Nanobody variants against UPF0178 protein SAMN02745118_01630

The target was the bacterial UPF0178 protein SAMN02745118_01630.

Target sequence: MKILVDADACPVKDLIIEIAAKVNYQVTLVSSVSHWSNSIDNNELVKYIVVDNLPEAADMKIINLANCGDVVITQDYGLAAMLLGKEVKVLSPRGKLFTDENINYLLSKRHHSAKLRRSGNKTKGPSKYSKSDRKRFERVLKEII

Starting nanobody, numbered sequentially along the chain: EVQLVESGGGLVKPGGSLRLSCAASGFTFSIVYMAWFRQAPGKEREFVSAILEDGSIHYVDSVKGRFTISRDNAKNSLYLQMNSLRAEDTAVYYCAAIENDEVGQRSRQYWGQGTLVTVSS

A model of the two together, with the target as the first chain:
Amino acid sequence: MKILVDADACPVKDLIIEIAAKVNYQVTLVSSVSHWSNSIDNNELVKYIVVDNLPEAADMKIINLANCGDVVITQDYGLAAMLLGKEVKVLSPRGKLFTDENINYLLSKRHHSAKLRRSGNKTKGPSKYSKSDRKRFERVLKEII
Amino acid sequence: EVQLVESGGGLVKPGGSLRLSCAASGFTFSIVYMAWFRQAPGKEREFVSAILEDGSIHYVDSVKGRFTISRDNAKNSLYLQMNSLRAEDTAVYYCAAIENDEVGQRSRQYWGQGTLVTVSS
């Protein structure tokens, strides 16, 4: 059992490591070349994987590493949809657990927003990461590991 | 003990050149990533350039064509040739590396103490 993190836009890497340590789970941080940082001290449970600066590189690496029963932390709906097909638990950094029931709606919403942007319309960006987002994420992660 | 030691920083005029060196020692396993980062006063640390395990080379857009990263396996050293320097290149430059253990189960990240580059007229 391991936790795989799409680390480039994950504001809660410290919290993931803290929670994983209580159950002795490995945490694999997958980062693009330019997003690696020294904010995380070396830890016996942490593995770093650095991929090319292509968006697909991190996704492909995570898909290849994920096994049934693993946990993946990502905000990417397309990656989440693929991982659900492998019976992987997928959780957003904001505490949204992706499921077979909600994934089609989320993909449809993303497609509609992308279509609006291509036609020149504005779409609402994500809200600022909040204390309640962090608390929700912590609660859900503890429940699924 | 693993150590990364940067050298070659200094004061240089705009348009000038510097060559940074990073001496790496004490590694037991494969180094799969070596990179330069920089931190300007009051700014977050930012990526400059890296060499991945497969030998591929990456640069941040603002330094492409001016900076060249290289690695000397015989000396176990990383270099950054910086040409056409600009005031915005003023920063502390850090060498960074990732070492994987033999079976790839665990990683260690290491950072040097940094070397100061000042570009000023």

All structures and binding outcomes described here were computed, and none was measured.

Round 1. The edit S107T replaced a serine in the binder's CDR3 that lay against target K47 and Y48 and hydrogen-bonded to the Y48 backbone. The calculation strongly disfavored it, and the starting design remained the current lead. The variant could not be placed reliably on the target. Threonine retains a hydroxyl, so its added methyl may have crowded the target strand or turned that hydroxyl away.

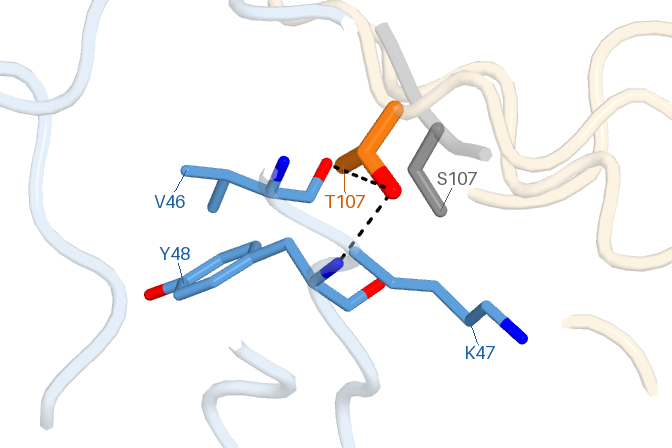
S107T beside target V46, K47 and Y48, with the old side chain in gray, the new one in orange and target residues in blue. Each close-up shows one of several predicted models, with close polar atoms joined by dashes; the description keeps to bonds found in a majority of the models.

Round 2. Y33R/R106E altered two binder loops. In CDR1, Y33 had touched target W36 and V50 and hydrogen-bonded to the backbone of target V33; in CDR3, R106 had formed a salt bridge with target E44. The pair was predicted to bind far more weakly, and no dependable complex emerged. A charge on the hydrophobic patch or repulsion from E44 could each have been responsible.

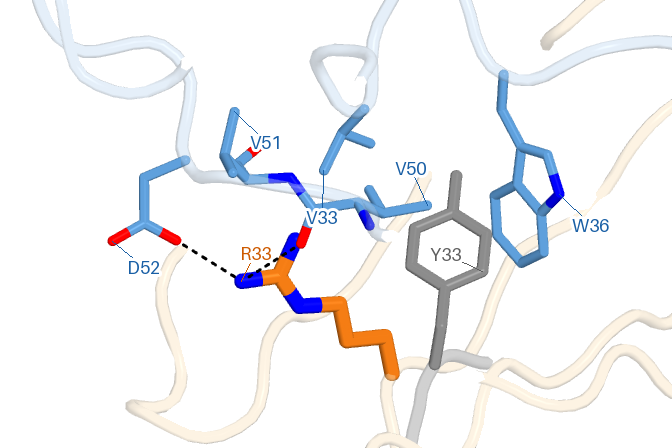
Y33R with target V33, W36, V50 and D52.

Round 3. A97F/S107M enlarged two CDR3 residues: A97, which only grazed target W36, and S107, which bonded to the target Y48 backbone. A large predicted loss followed, with the binding geometry unresolved. Methionine cannot supply serine's hydroxyl, and phenylalanine may have lacked room, but their effects could not be separated.

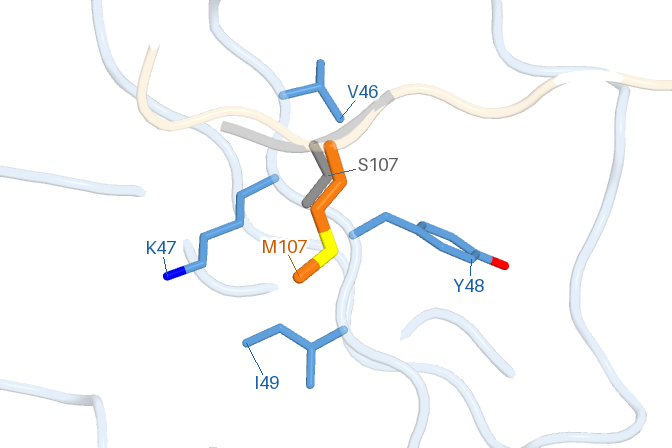
S107M alongside target V46, K47, Y48 and I49.

Round 4. R108L removed the charge from a CDR3 residue that rested against target N42. Predicted binding was essentially unchanged, and the edit was not kept. Leucine also touched N42, suggesting that an aliphatic chain was enough for this contact in the starting design.

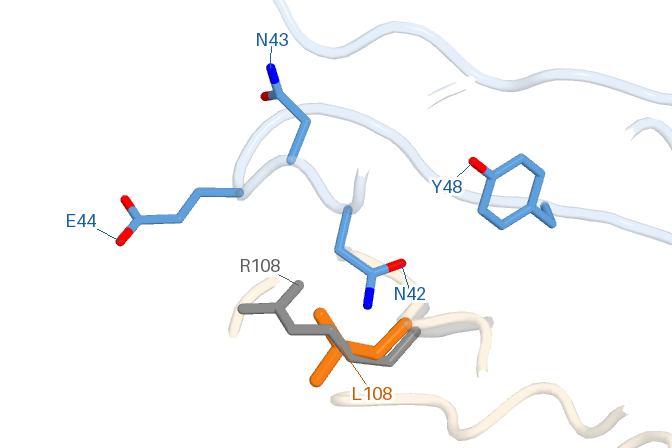
R108L near target N42, N43, E44 and Y48.

Round 5. A96L added bulk at the base of CDR3, where alanine touched target W36. The calculation had no clear preference, so alanine stayed. Leucine also met W36, but binder Y33 lost its contact with that ring and binder Q109 lost its hydrogen bond to target Y48. Any benefit from the larger side chain may have been offset by disturbing its neighbors.

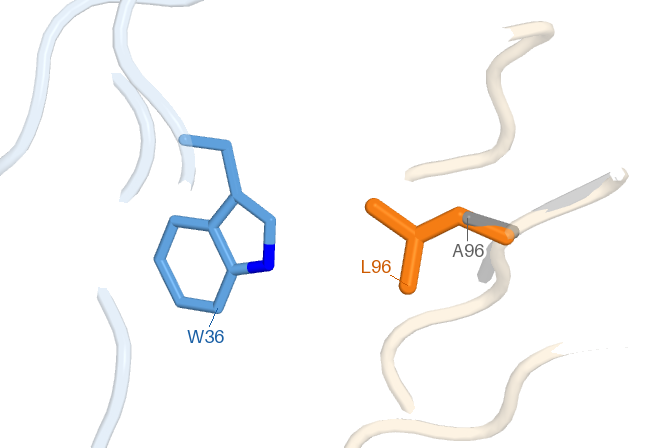
A96L beside target W36.

Round 6. Q109N shortened a CDR3 glutamine that lay against target W36 and Y48. It had hydrogen-bonded to Y48, to the target I40 backbone and, through its own backbone, to target N42. The variant was predicted to bind more weakly, and its placement was uncertain. With one methylene fewer, the amide probably fell short of its partners.

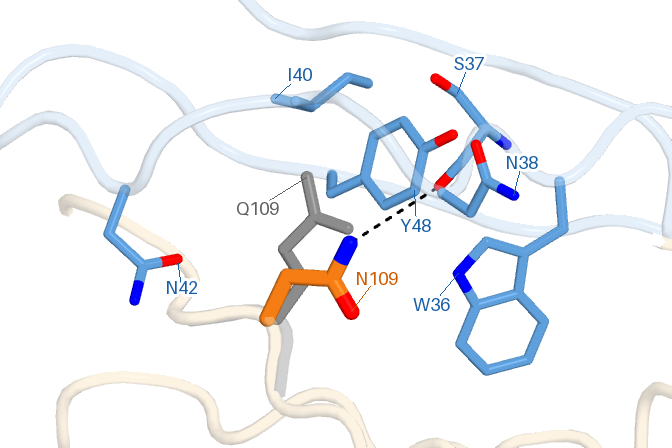
Q109N among target W36, I40, N42 and Y48.

Round 7. Y33V/I98L changed two binder residues that both touched target W36. Y33 also met target V50 and bonded to the backbone of target V33, while I98 in CDR3 met target Y48. The pair was favored by the calculation and became the current lead. The new valine gave up the hydrogen bond but kept W36 and V50, and L98 spanned W36, Y48 and V50. Elsewhere, binder A35 reached W36, binder L52 reached target D52, and binder H58 left target V33. Binder Q109 exchanged its hydrogen bond to Y48 for one to the target S37 backbone. The two aliphatic side chains probably fitted the hydrophobic patch better, although neither could be credited alone.

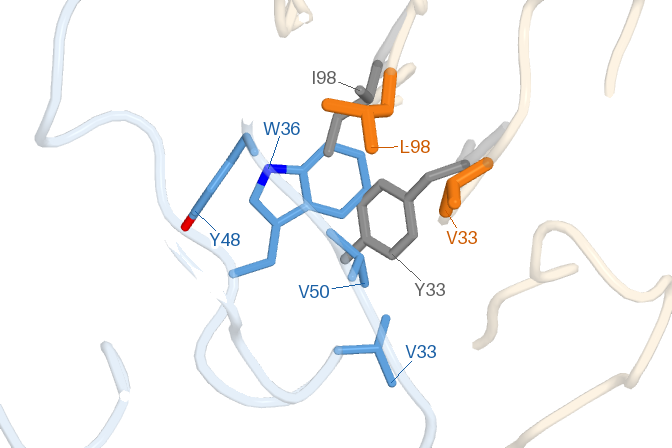
Y33V/I98L with target V33, W36, Y48 and V50.

Round 8. H58Y/L98I replaced a CDR2 histidine next to target D52 and restored isoleucine where leucine had covered target W36, Y48 and V50. Against the current lead, this was a large predicted loss, and it yielded no trustworthy model of the contacts. Isoleucine's branch near the backbone may have fitted poorly, or tyrosine may have been too large beside D52.

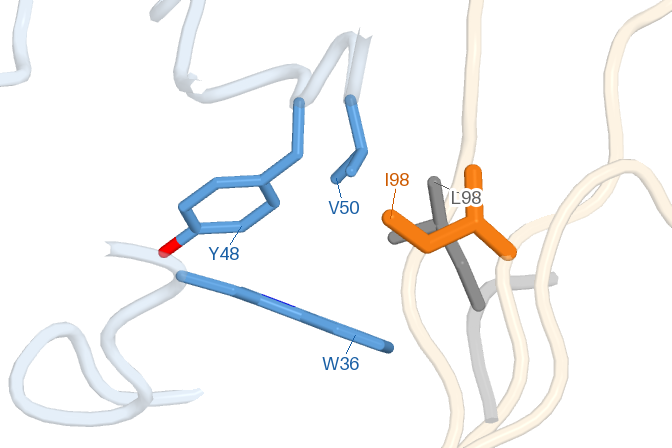
L98I beside target W36, Y48 and V50.

Round 9. L52A/R108T shortened two side chains. Binder L52 in CDR2 had contacted target V33, V51 and D52, while binder R108 touched target N42 and, in this lead, formed a salt bridge with target E44. The combination was strongly disfavored by the calculation, which found no convincing arrangement of the two proteins. Loss of leucine's packing, the salt bridge or both offered a plausible explanation.

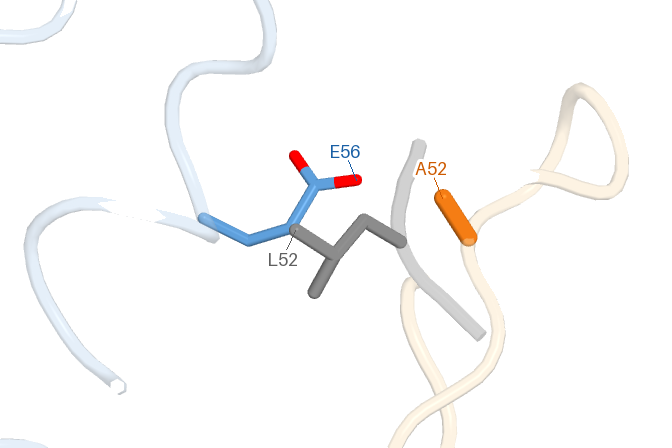
L52A with target E56, shown with the old binder superimposed on the new pose.

Round 10. Q109M removed the amide from a residue that sat against target W36 and Y48. Its side chain now hydrogen-bonded to W36 and to the backbone of target S37 and I40. Much weaker binding was predicted, and the new contacts could not be assigned. Methionine has similar reach but cannot reproduce those bonds. Together with round 6, this suggested that the site needed both glutamine's length and its polar tip.

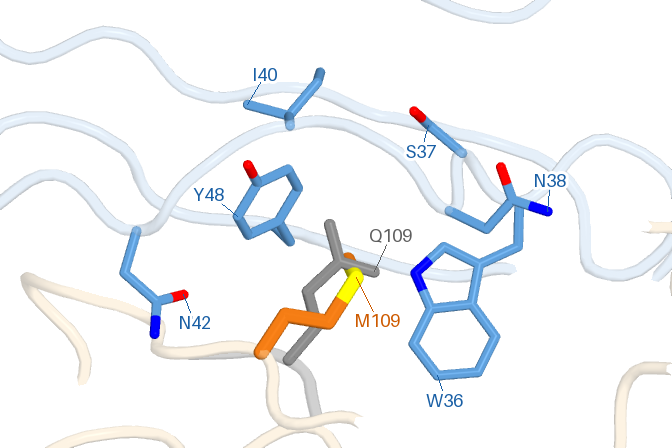
Q109M among target W36, S37, I40 and Y48.

Round 11. S107Y put an aromatic ring in place of the serine bonded to the target Y48 backbone. The result was a predicted loss. Tyrosine lay against target K47 and Y48, but the hydrogen bond was gone. Its hydroxyl presumably sat too far out to substitute for serine's, and the ring's packing seemed to compensate only in part.

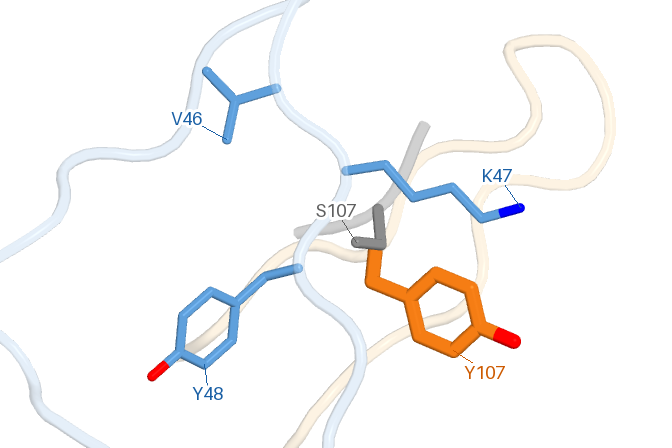
S107Y alongside target V46, K47 and Y48.

Round 12. L52K/R106D placed a positive charge where leucine met target V33, V51 and D52, and a negative charge where arginine lay against target E44. The variant was predicted to bind far more weakly and had no well-defined position on the target. As in round 2, an acid near E44 may have been repelled, though lysine could also have spoiled the packing against the valines.

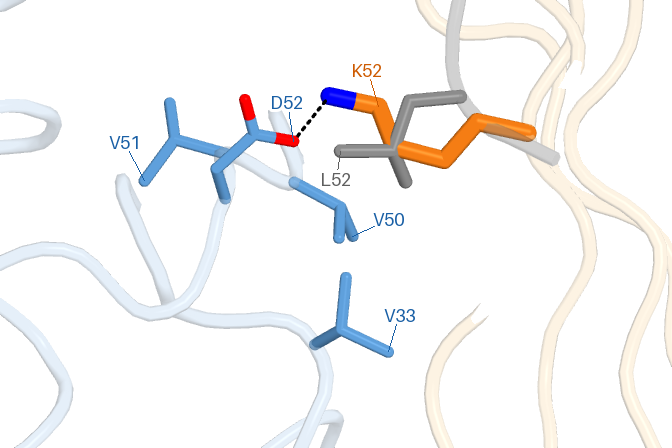
L52K near target V33, V50, V51 and D52.

Round 13. R106K kept the positive charge of the binder residue next to target E44 while changing its shape. The calculation disfavored it. Lysine formed a salt bridge with E44, and binder H58 gained a contact with target V33 and a hydrogen bond to target D52. However, W111 in the binder framework lost target W36 and S37. Those losses may have outweighed the polar gains, although the contacts gave no clear explanation.

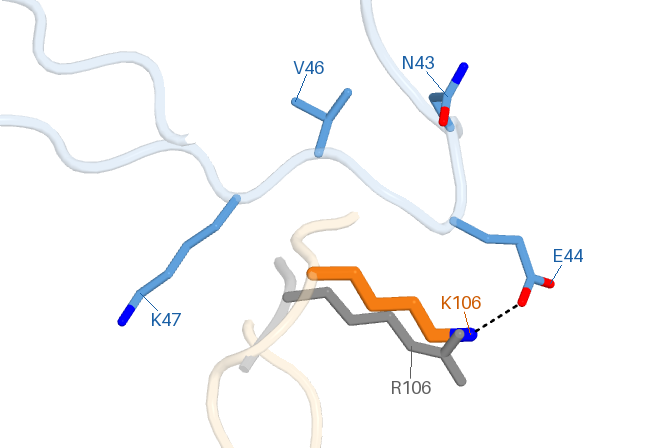
R106K with target N43, E44, V46 and K47.

Round 14. H58Y/Y110H changed the histidine against target D52 and a CDR3 tyrosine that only brushed target N42. The predicted loss was large, and the complex was too uncertain to interpret. Both variants carrying H58Y had now fared badly, hinting that tyrosine was too bulky there, but that edit was never tested alone.

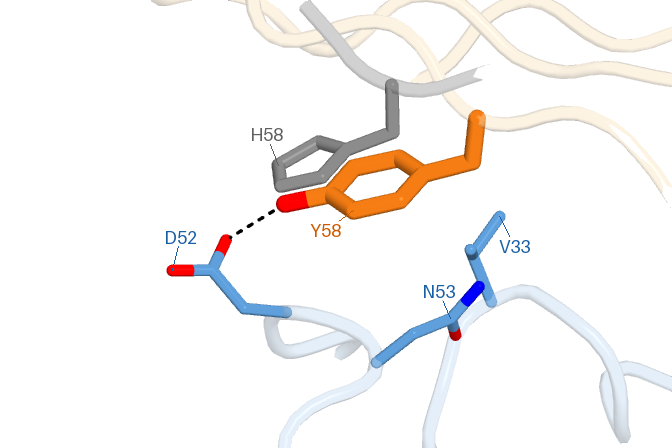
H58Y beside target V33, D52 and N53.

Round 15. A96M/G104W enlarged the alanine touching target W36 and a CDR3 glycine whose backbone hydrogen-bonded to target K47. Weaker binding was predicted. Methionine still met W36, but the new tryptophan lost the K47 bond and scarcely reached target Q26. Binder A35 and W111 both left W36, and binder Q109 lost its bond to target S37. The loop may have needed glycine's flexibility, while bulk at position 96 may again have displaced neighbors around W36.

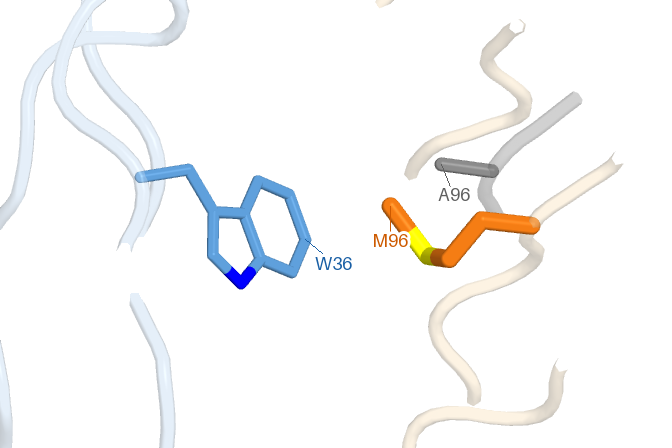
A96M beside target W36.

Round 16. H58L exchanged the CDR2 histidine resting on target D52 for an aliphatic side chain. This variant was predicted to bind more tightly and became the current lead. Leucine touched the same residue, so the contacts did not explain the gain. It may simply have fitted that space better than an aromatic ring did.

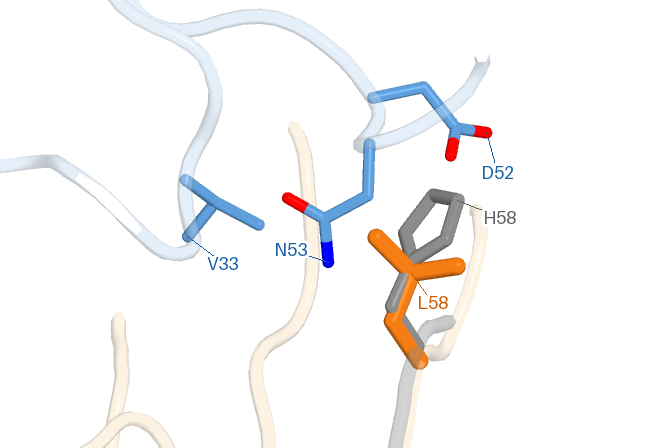
H58L beside target V33, D52 and N53.

Round 17. S107A removed the hydroxyl from the serine that touched target K47 and bonded to the target Y48 backbone. The edit was heavily disfavored by the calculation, leaving no credible binding geometry. Because alanine adds no bulk, crowding was an unlikely cause, and the result pointed to the hydrogen bond itself.

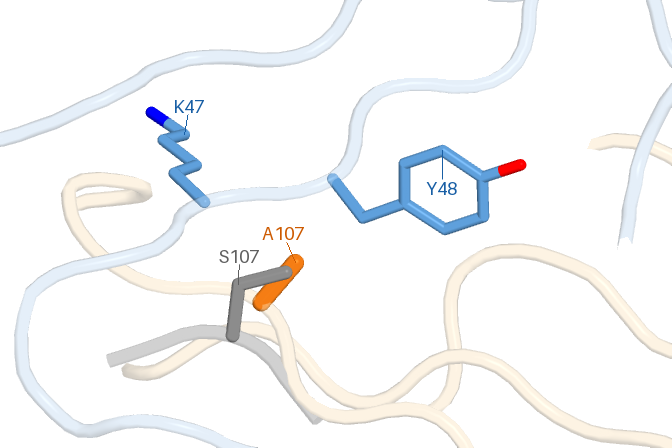
S107A with target K47 and Y48.

Round 18. R108Q neutralized the arginine that lay against target N42 and formed a salt bridge with target E44. It brought a predicted loss and was not kept. Glutamine preserved the N42 contact but not the bridge, and binder V33 lost contact with target V50. The charge probably mattered more here than in round 4, when the bridge to E44 had come from binder R106.

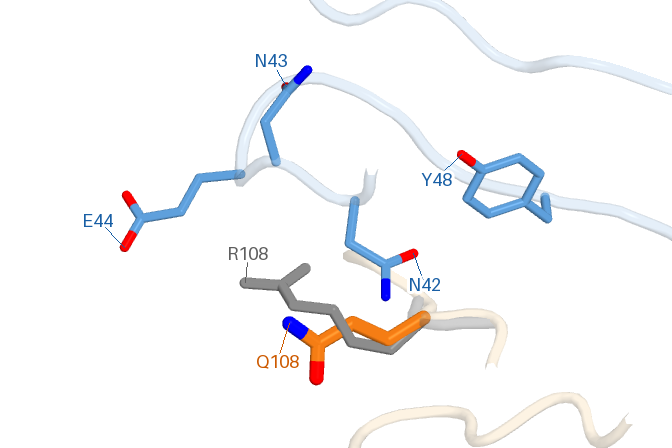
R108Q near target N42, N43, E44 and Y48.

The best design of the series carried Y33V/H58L/I98L. It was strongly favored by the calculation over the starting nanobody, and its interface was modelled with moderate confidence.

Final sequence: EVQLVESGGGLVKPGGSLRLSCAASGFTFSIVVMAWFRQAPGKEREFVSAILEDGSILYVDSVKGRFTISRDNAKNSLYLQMNSLRAEDTAVYYCAALENDEVGQRSRQYWGQGTLVTVSS

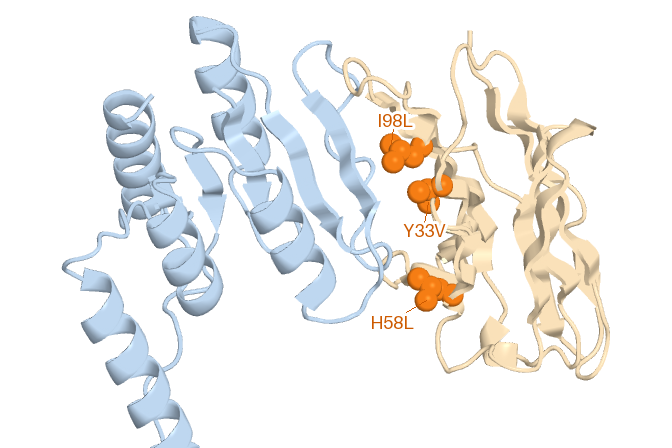
The whole final complex, with the target in pale blue, the binder in pale orange and the side chains that differ from the start as orange spheres.

Overall, the predictions favored a close hydrophobic fit around target W36, Y48 and V50. Valine at binder position 33 and leucine at 98 served well as a pair, with binder A35, F37, A96 and W111 completing the surroundings of W36. In CDR2, the preferred design had leucine at both 52 and 58, the first against target V33 and both against target D52.

The polar preferences were narrow. The calculation favored serine at binder position 107 for its bond to the target Y48 backbone, and glutamine at 109 for its reach to target W36, S37 and I40. Every replacement tried at either position gave a predicted loss. Arginine was the safest choice at binder positions 106 and 108, near target E44.

The predictions therefore argued against changing the size or hydrogen-bonding groups of binder S107 and Q109, and offered no reward for bulk at position 96. With less certainty, because these edits appeared only in pairs, they also argued against an acid at 106, a positive charge at 33 or 52, alanine at 52, tyrosine at 58 and a large residue in place of binder G104.